Antibody variants against a Treponema HPt domain-containing protein

The target is a histidine-containing phosphotransfer (HPt) domain-containing protein from Treponema: MSEIFNKKIALEMVGDDSELLSILVQAFLSVEFSPEKLNELVLSKKNAQAASYVHRVKGAARQLAMEKLAQTGQKLEDVLREKNTGEVQKLQKLIDDFCECYAESLKTIQKEAG

The starting binder is an antibody Fv: VH: QVQLQESGPGLVKPSETLSLTCTVSGFTGERFQDHWVRQAPGKGLEWLGVIRSNGDIEYNTPFTSRLTISVDTSKNQFSLKLSSVTAADTAVYYCARPSKEGRIHWGQGTLVTVSS VL: EIVLTQSPDFQSVTPKEKVTITCRASQSVALALHWYQQKPDQSPKLLIKHATELMSGIPSRFSGSGSGTDFTLTINSLEAEDAATYYCQQAIEFPFTFGQGTKLEIK

Backbone model:
Amino acid sequence: MSEIFNKKIALEMVGDDSELLSILVQAFLSVEFSPEKLNELVLSKKNAQAASYVHRVKGAARQLAMEKLAQTGQKLEDVLREKNTGEVQKLQKLIDDFCECYAESLKTIQKEAG
Amino acid sequence: QVQLQESGPGLVKPSETLSLTCTVSGFTGERFQDHWVRQAPGKGLEWLGVIRSNGDIEYNTPFTSRLTISVDTSKNQFSLKLSSVTAADTAVYYCARPSKEGRIHWGQGTLVTVSS
Amino acid sequence: EIVLTQSPDFQSVTPKEKVTITCRASQSVALALHWYQQKPDQSPKLLIKHATELMSGIPSRFSGSGSGTDFTLTINSLEAEDAATYYCQQAIEFPFTFGQGTKLEIK
């Protein structure tokens, strides 16, 4: 099962440097991701901008060992960049999955890092 | 106290595989992340990748098809293999491990020359 | 990937003078920016972690400032032993990247 967020595992990612972990957590929180903005970009056919927007969240998630968020973000990014054209009909589901996973991840990291 | 030491052949022929081992001593923690960094003669530092105690690996993008990093926890060693080398892979190779106090322990570096 | 651009590439400096080296990131790295000193034939040595935190054993003439995209390493009164190449490195996301380096020489 992919991890949402686990502080013990995240510390392993940074070699037990708790100060760096705190910096990475704050960077994740400062991304200011908005499901509404993502949907607006896609509705406006700005898929490259939407992909970049997802990419920022995915990158931050990887540094924090947020495996589930990183995986859902990668799937969505690949479709938005047309690297997996067989999945275009699943675009809305991928968006919904990613946004839901982001909300779960945000709640979890705020609870455990909070 | 914590010491890292790179070892391996200093000369590798083109198209062959470069193989290095980093041996870690004086470390008592359970969690670690181990980095490989290289520096071509007269050039800057280039990060190659990381392996963590949980087996997680990240490679720098140009190396994803040629680079393998592994760890042997029972021997306190981690290793690098870079396949299909060319003269552009000639560099000093460093291993490094961050500690929880925010220090970074570097090996002394080992020069690997790719030449016929 | 995040590109770090240092300035200047090279500087020849008189002892006792103030030296400023800058590092600009192509996107925010928050405070996850480190400064290294490297002398010929030696491993890099961490001077400053997390943009501003001076490492134990590093002389107080070294300082770091900045956050986000713009960072500065300052040597307030240059000593002859400070002749070296200096690198910034970001630790906010993979792949980790280094600046191209700034070589300081003594006049």

The site is mostly helical. It includes the target's hydrophobic I9, M13, L20, I23 and A27, its charged or polar E12, E19, K58, R62, Q63 and E67, and a loop at G15, D16 and D17. Binder residues are marked HC (heavy chain, VH) or LC (light chain, VL), and numbering is sequential along each chain. Every structure and binding effect described here is a computational prediction, not a measurement. Each round mutates the parent, meaning the best design so far, and is judged against it.

Round 1. If the binder takes on LC L31→K, its engagement with the target will likely be about the same. The starting design has no reliable pose, so the contacts of this CDR-L1 leucine are unknown. The lysine only grazes target I23 and finds no partner for its charge. The parent stays.

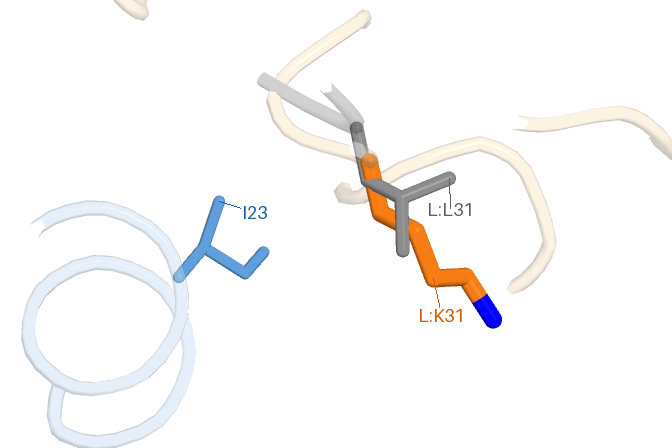
LC L31→K beside target I23, with the old side chain in gray, the new one in orange and the target in blue. Throughout, dashed lines are the polar contacts of just the one model drawn; some don't hold up in repeat predictions, and the text doesn't count them.

Round 2. For the variant combining HC N54→H, LC H50→K and LC A91→W, the prediction is looser binding than the parent's. The mutations put a ring in CDR-H2, a positive charge in CDR-L2 and much more bulk in CDR-L3. Neither design can be placed reliably on the target, so contacts cannot explain the result. All three are dropped.

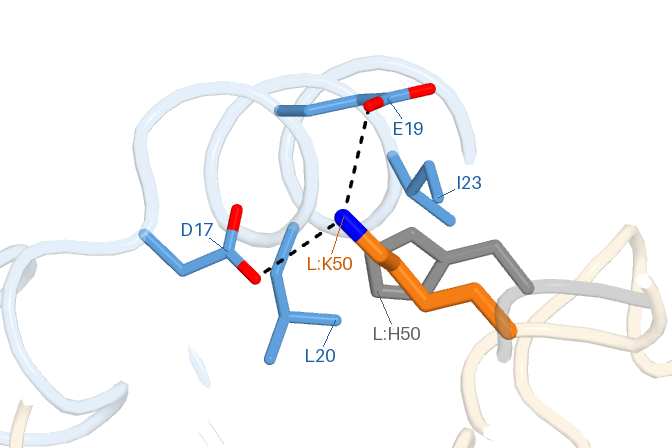
LC H50→K with target D17, E19, L20 and I23.

Round 3. Together, HC F32→R, HC K100→L and LC H50→Q leave the predicted hold on the target looser. CDR-H1 trades an aromatic ring for a charge, CDR-H3 loses a charge, and CDR-L2 swaps a ring for an amide. Again there is no trustworthy pose. Both this set and the previous one remove LC H50, which hints that it matters, but neither isolates it. The parent is unchanged.

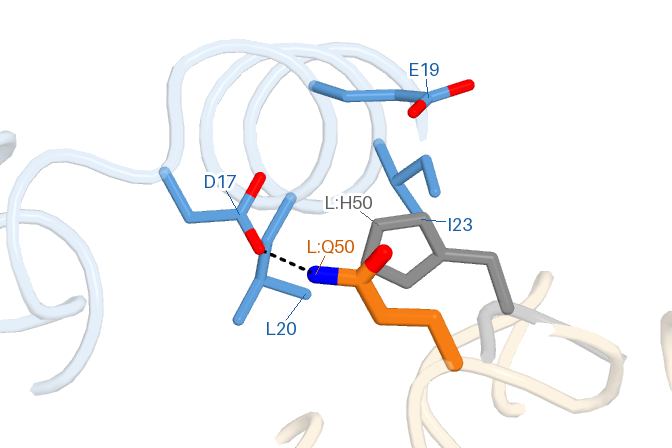
LC H50→Q with target D17, E19, L20 and I23.

Round 4. Let's talk about LC A30→L. It is predicted to help binding. The alanine design has no dependable pose, whereas the leucine in CDR-L1 rests against target I23, Q26 and A27. Residues spaced this way share one face of a helix, and leucine plausibly covers a patch that a methyl group is too small to span. This variant becomes the parent.

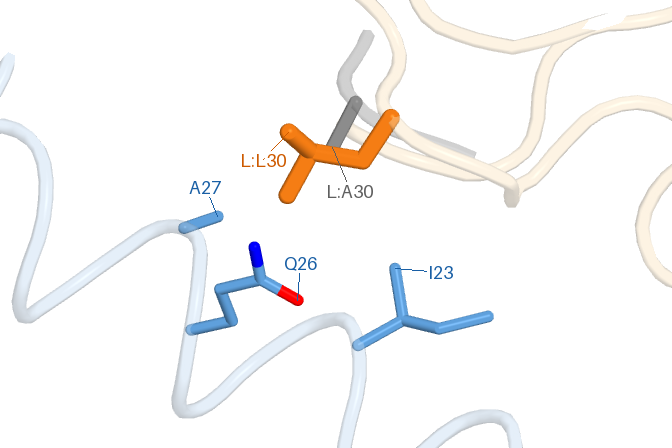
LC A30→L with target I23, Q26 and A27.

Round 5. The HC S99→D variant is expected to associate with the target far less readily than the parent. The serine in CDR-H3 only brushes target G15, yet with aspartate the complex no longer has a reliable pose. Because target G15 is followed by the acidic D16 and D17, charge repulsion is a reasonable guess, though no contact confirms it. Serine stays.

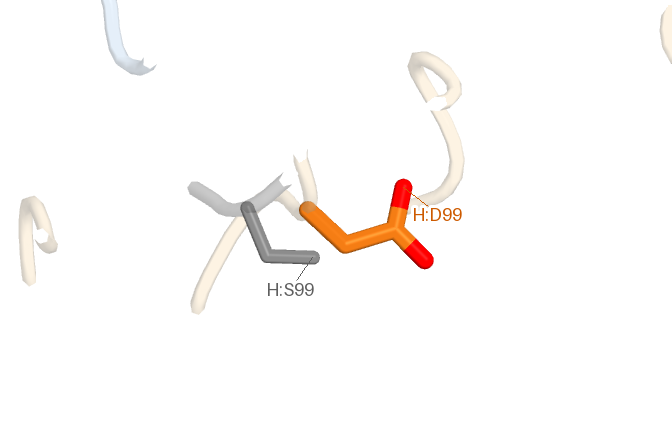
HC S99→D, with no target residue close enough to be drawn.

Round 6. If the binder takes on HC R31→I, its engagement will likely be impaired. The arginine in CDR-H1 lies against target I9 and E12 and forms a salt bridge with the latter. Isoleucine keeps only the packing against E12, and elsewhere the backbone hydrogen bond from LC A91 to target Q63 disappears. The shorter, branched side chain seems to lack the reach this position rewards. The mutation is dropped.

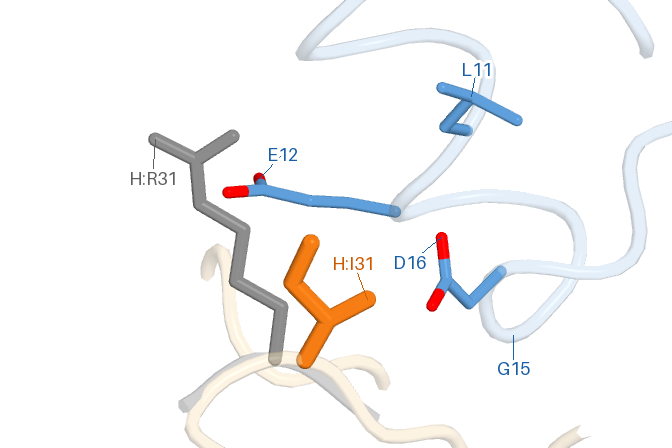
HC R31→I, with the old binder laid onto the new pose, near target L11, E12, G15 and D16.

Round 7. LC L30→Q leaves the modelled hold looser than the parent's. Glutamine still meets target Q26 but gives up the leucine's contacts with I23 and A27. Gains in CDR-H2, where HC R52 engages target R62 and Q63 and HC D56 meets R62, do not make up the difference. Read with round 4, this suggests that LC position 30 needs hydrophobic character as well as size. Leucine stays.

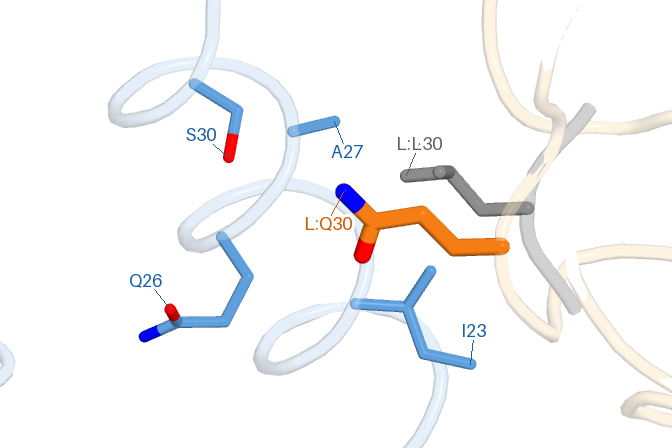
LC L30→Q with target I23, Q26, A27 and S30.

Round 8. Now consider HC R31→Y. It helps predicted binding greatly. Tyrosine keeps the packing against target I9 and E12, and a backbone hydrogen bond to E12 takes the place of the salt bridge. Other contacts appear too: HC E30 forms a salt bridge with target K8, HC P98 meets target V14, and the backbones of HC K100 and target G15 hydrogen-bond. The rigid ring may seat the heavy-chain loops better than a flexible arginine does. This is the new parent.

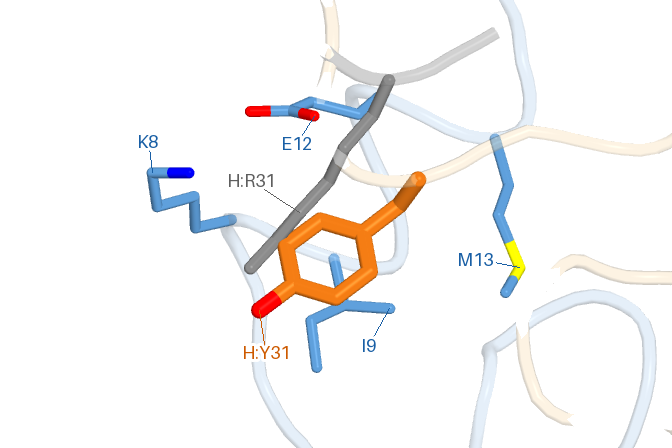
HC R31→Y with target K8, I9, E12 and M13.

Round 9. The HC Y31→A variant is predicted to associate less readily than the parent. Alanine retains the backbone hydrogen bond and packing at target E12, and touches M13, but it loses I9. The links from HC E30 to target K8 and from HC K100 to target G15 go as well. Neither alanine nor isoleucine reaches I9 from here, which suggests that this contact is part of tyrosine's advantage. Tyrosine is kept.

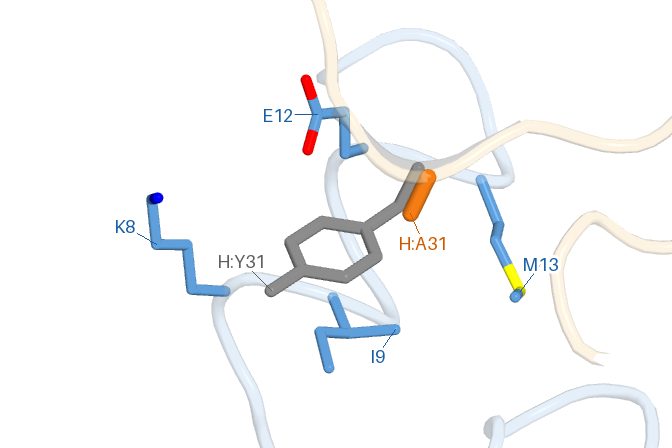
HC Y31→A with target K8, I9, E12 and M13.

Round 10. If the binder takes on HC E58→T, HC P98→W and LC A91→Q, its engagement will likely be severely impaired. In CDR-H2, threonine offers target R62 a hydrogen bond where glutamate provides packing and a salt bridge. In CDR-H3, proline rests on target V14, while the much larger tryptophan only skims V14 and D17. In CDR-L3, glutamine reaches target L20 but loses the backbone hydrogen bond to Q63. Despite some new packing elsewhere, HC E30 lets go of target K8 and E12, and HC Y31 leaves target I9. No single mutation can be blamed, and none is kept.

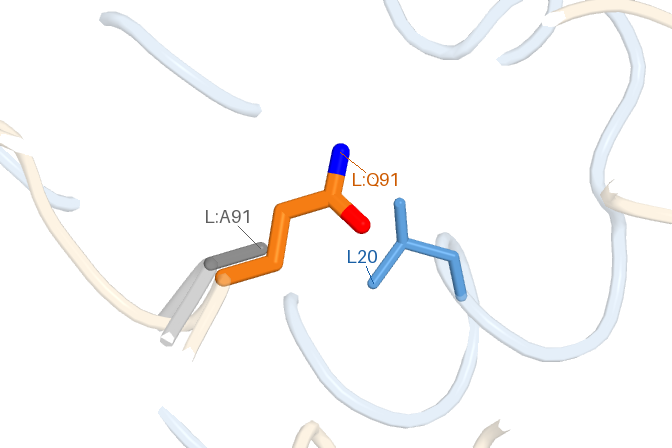
LC A91→Q with target L20.

Round 11. HC I57→L, LC L31→F and LC I92→V together leave the computed hold looser. HC position 57 in CDR-H2 hardly meets target R62 with either side chain, and LC position 31 rests on target I23 with either. The shorter valine in CDR-L3 keeps the backbone hydrogen bond to target Q63 but no longer reaches A27. HC E30, HC K100 and LC H50 also lose contacts with target K8, G15 and D17, respectively. Even exchanges among hydrophobic residues can apparently disturb the fit, although their separate effects are unknown. The parent stands.

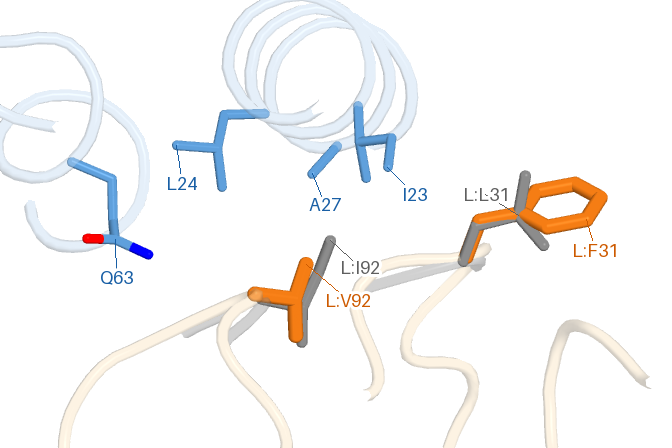
LC I92→V and LC L31→F with target I23, L24, A27 and Q63.

Round 12. Let's turn to HC R52→F. It is predicted to help binding. The arginine in CDR-H2 lies against target M13 and hydrogen-bonds to the backbone of R62, while phenylalanine packs against both. A neutral ring probably suits this spot, beside a methionine and a positive charge, better than another cation. HC Y31, HC D56 and LC F94 gain packing with target M13, R62 and G59, respectively. The HC E30 salt bridge to target K8 is lost, along with packing by HC Q33 and HC P98, so those contacts appear dispensable. The mutation is carried forward.

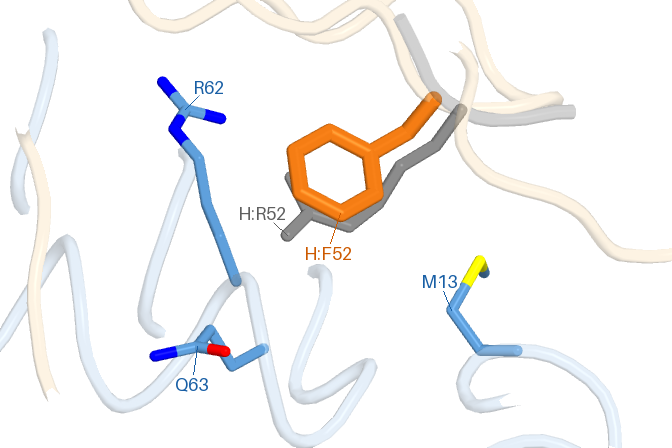
HC R52→F with target M13, R62 and Q63.

Round 13. The HC P98→A variant is expected to associate far less readily than the parent. Proline and alanine both merely graze target V14 and G15, so local contacts do not explain the drop. Elsewhere, LC A91 loses its backbone hydrogen bond to target Q63. Proline restricts backbone rotation, and it may hold CDR-H3 in a shape on which the wider interface depends. It stays.

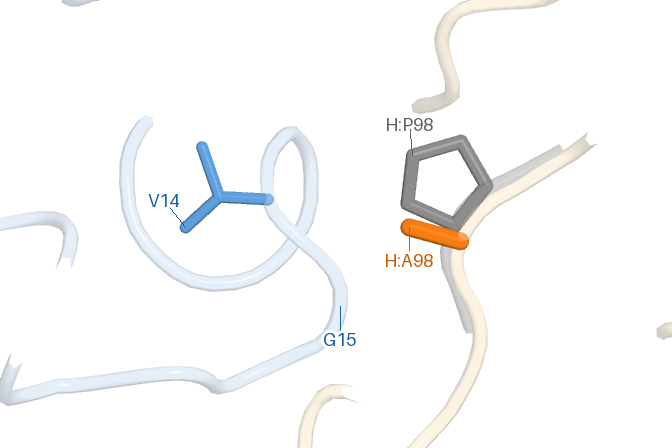
HC P98→A with target V14 and G15.

Round 14. If the binder takes on HC S53→Y, its engagement will likely be preserved. The serine in CDR-H2 scarcely reaches target M13, whereas tyrosine lies against I9, M13 and E67 and hydrogen-bonds to E67. HC Q33 also regains packing with target M13, but HC Y31 loses it, and HC N54 loses its own bond to target E67. The new side chain seems mainly to take over work from its neighbours. The parent keeps serine.

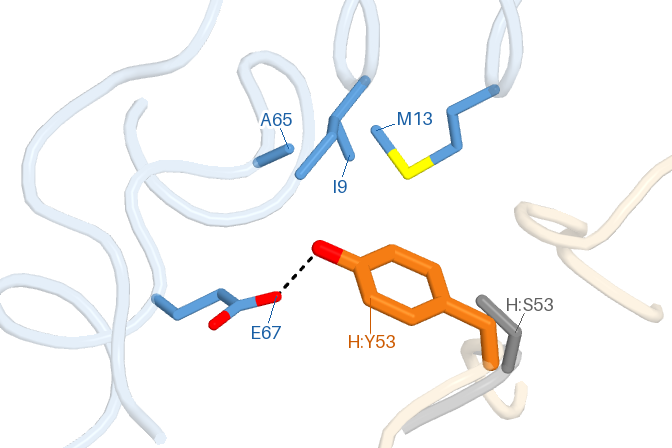
HC S53→Y with target I9, M13, A65 and E67.

Round 15. For the variant combining HC E30→R, HC E101→P and LC A91→I, the prediction is tighter binding than the parent's. HC position 30 in CDR-H1 keeps its backbone hydrogen bond to target E12. In CDR-H3, proline gives up the glutamate's backbone bond with target G15 and only brushes it. In CDR-L3, isoleucine adds packing against target L20 while keeping the backbone bond to Q63. HC K100 now meets target D16, and HC Y31 leaves target M13. Covering L20 may help, as may removing negative charge near an acidic stretch, but the credit belongs to the set. All three are kept.

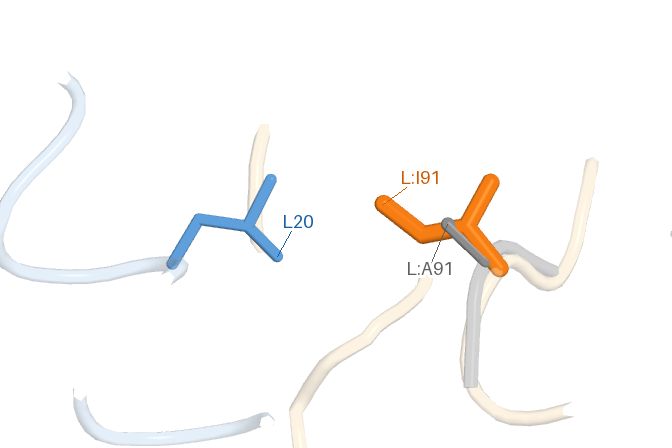
LC A91→I with target L20.

Round 16. HC K100→T leaves the predicted hold about as it was. Both side chains rest against target D16 from CDR-H3, and threonine adds a hydrogen bond to it. That bond may simply offset the loss of a positive charge beside the acidic loop. The parent keeps lysine.

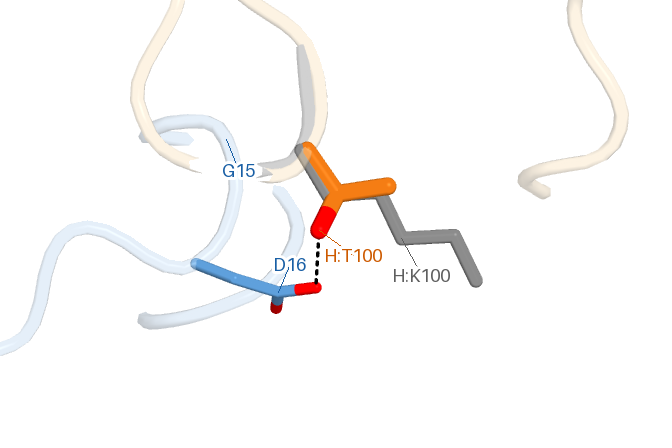
HC K100→T with target G15 and D16.

The best design of the series is the round 15 variant, which is predicted to bind far better than the start and has a confidently modelled interface. It carries HC E30→R, R31→Y, R52→F and E101→P, together with LC A30→L and A91→I.

Its sequence is: VH: QVQLQESGPGLVKPSETLSLTCTVSGFTGRYFQDHWVRQAPGKGLEWLGVIFSNGDIEYNTPFTSRLTISVDTSKNQFSLKLSSVTAADTAVYYCARPSKPGRIHWGQGTLVTVSS VL: EIVLTQSPDFQSVTPKEKVTITCRASQSVLLALHWYQQKPDQSPKLLIKHATELMSGIPSRFSGSGSGTDFTLTINSLEAEDAATYYCQQIIEFPFTFGQGTKLEIK

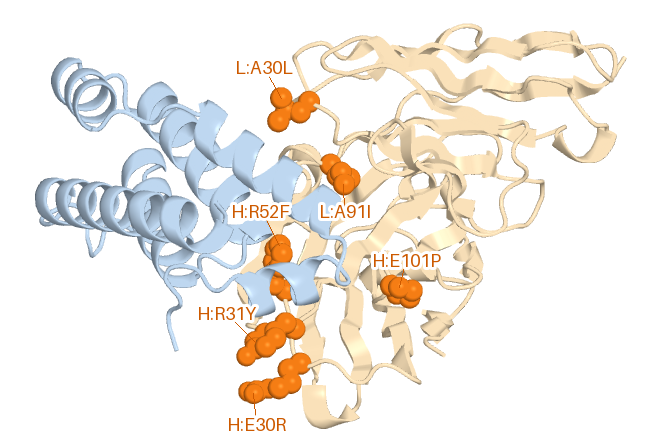
The whole final complex, with the target in pale blue, the binder in pale orange and the side chains that differ from the start as orange spheres.

What does this target want from a binder? The predictions most clearly favor aromatic or hydrophobic side chains at three positions: tyrosine at HC 31 against target I9 and E12, phenylalanine at HC 52 against target M13 and R62, and leucine at LC 30 across target I23, Q26 and A27. They also strongly favor proline at HC 98, despite its slight contact. Isoleucines at LC 91 and 92, tested only in combinations, cover target L20 and A27 while their backbones bond to Q63.

Polar partners surround this packing in the final model. The acidic HC D56 and E58 pair with target R62, and HC E58 also with target K58. HC N54 bonds to target E67, and LC K49 and H50 engage target D17.

The predictions disfavor a small or polar residue at LC 30, a side chain at HC 31 too short to reach target I9, aspartate at HC 99, and the loss of HC P98. Extra contacts from HC 53 or HC 100 bring no predicted gain, so judge each mutation by what happens to the whole interface.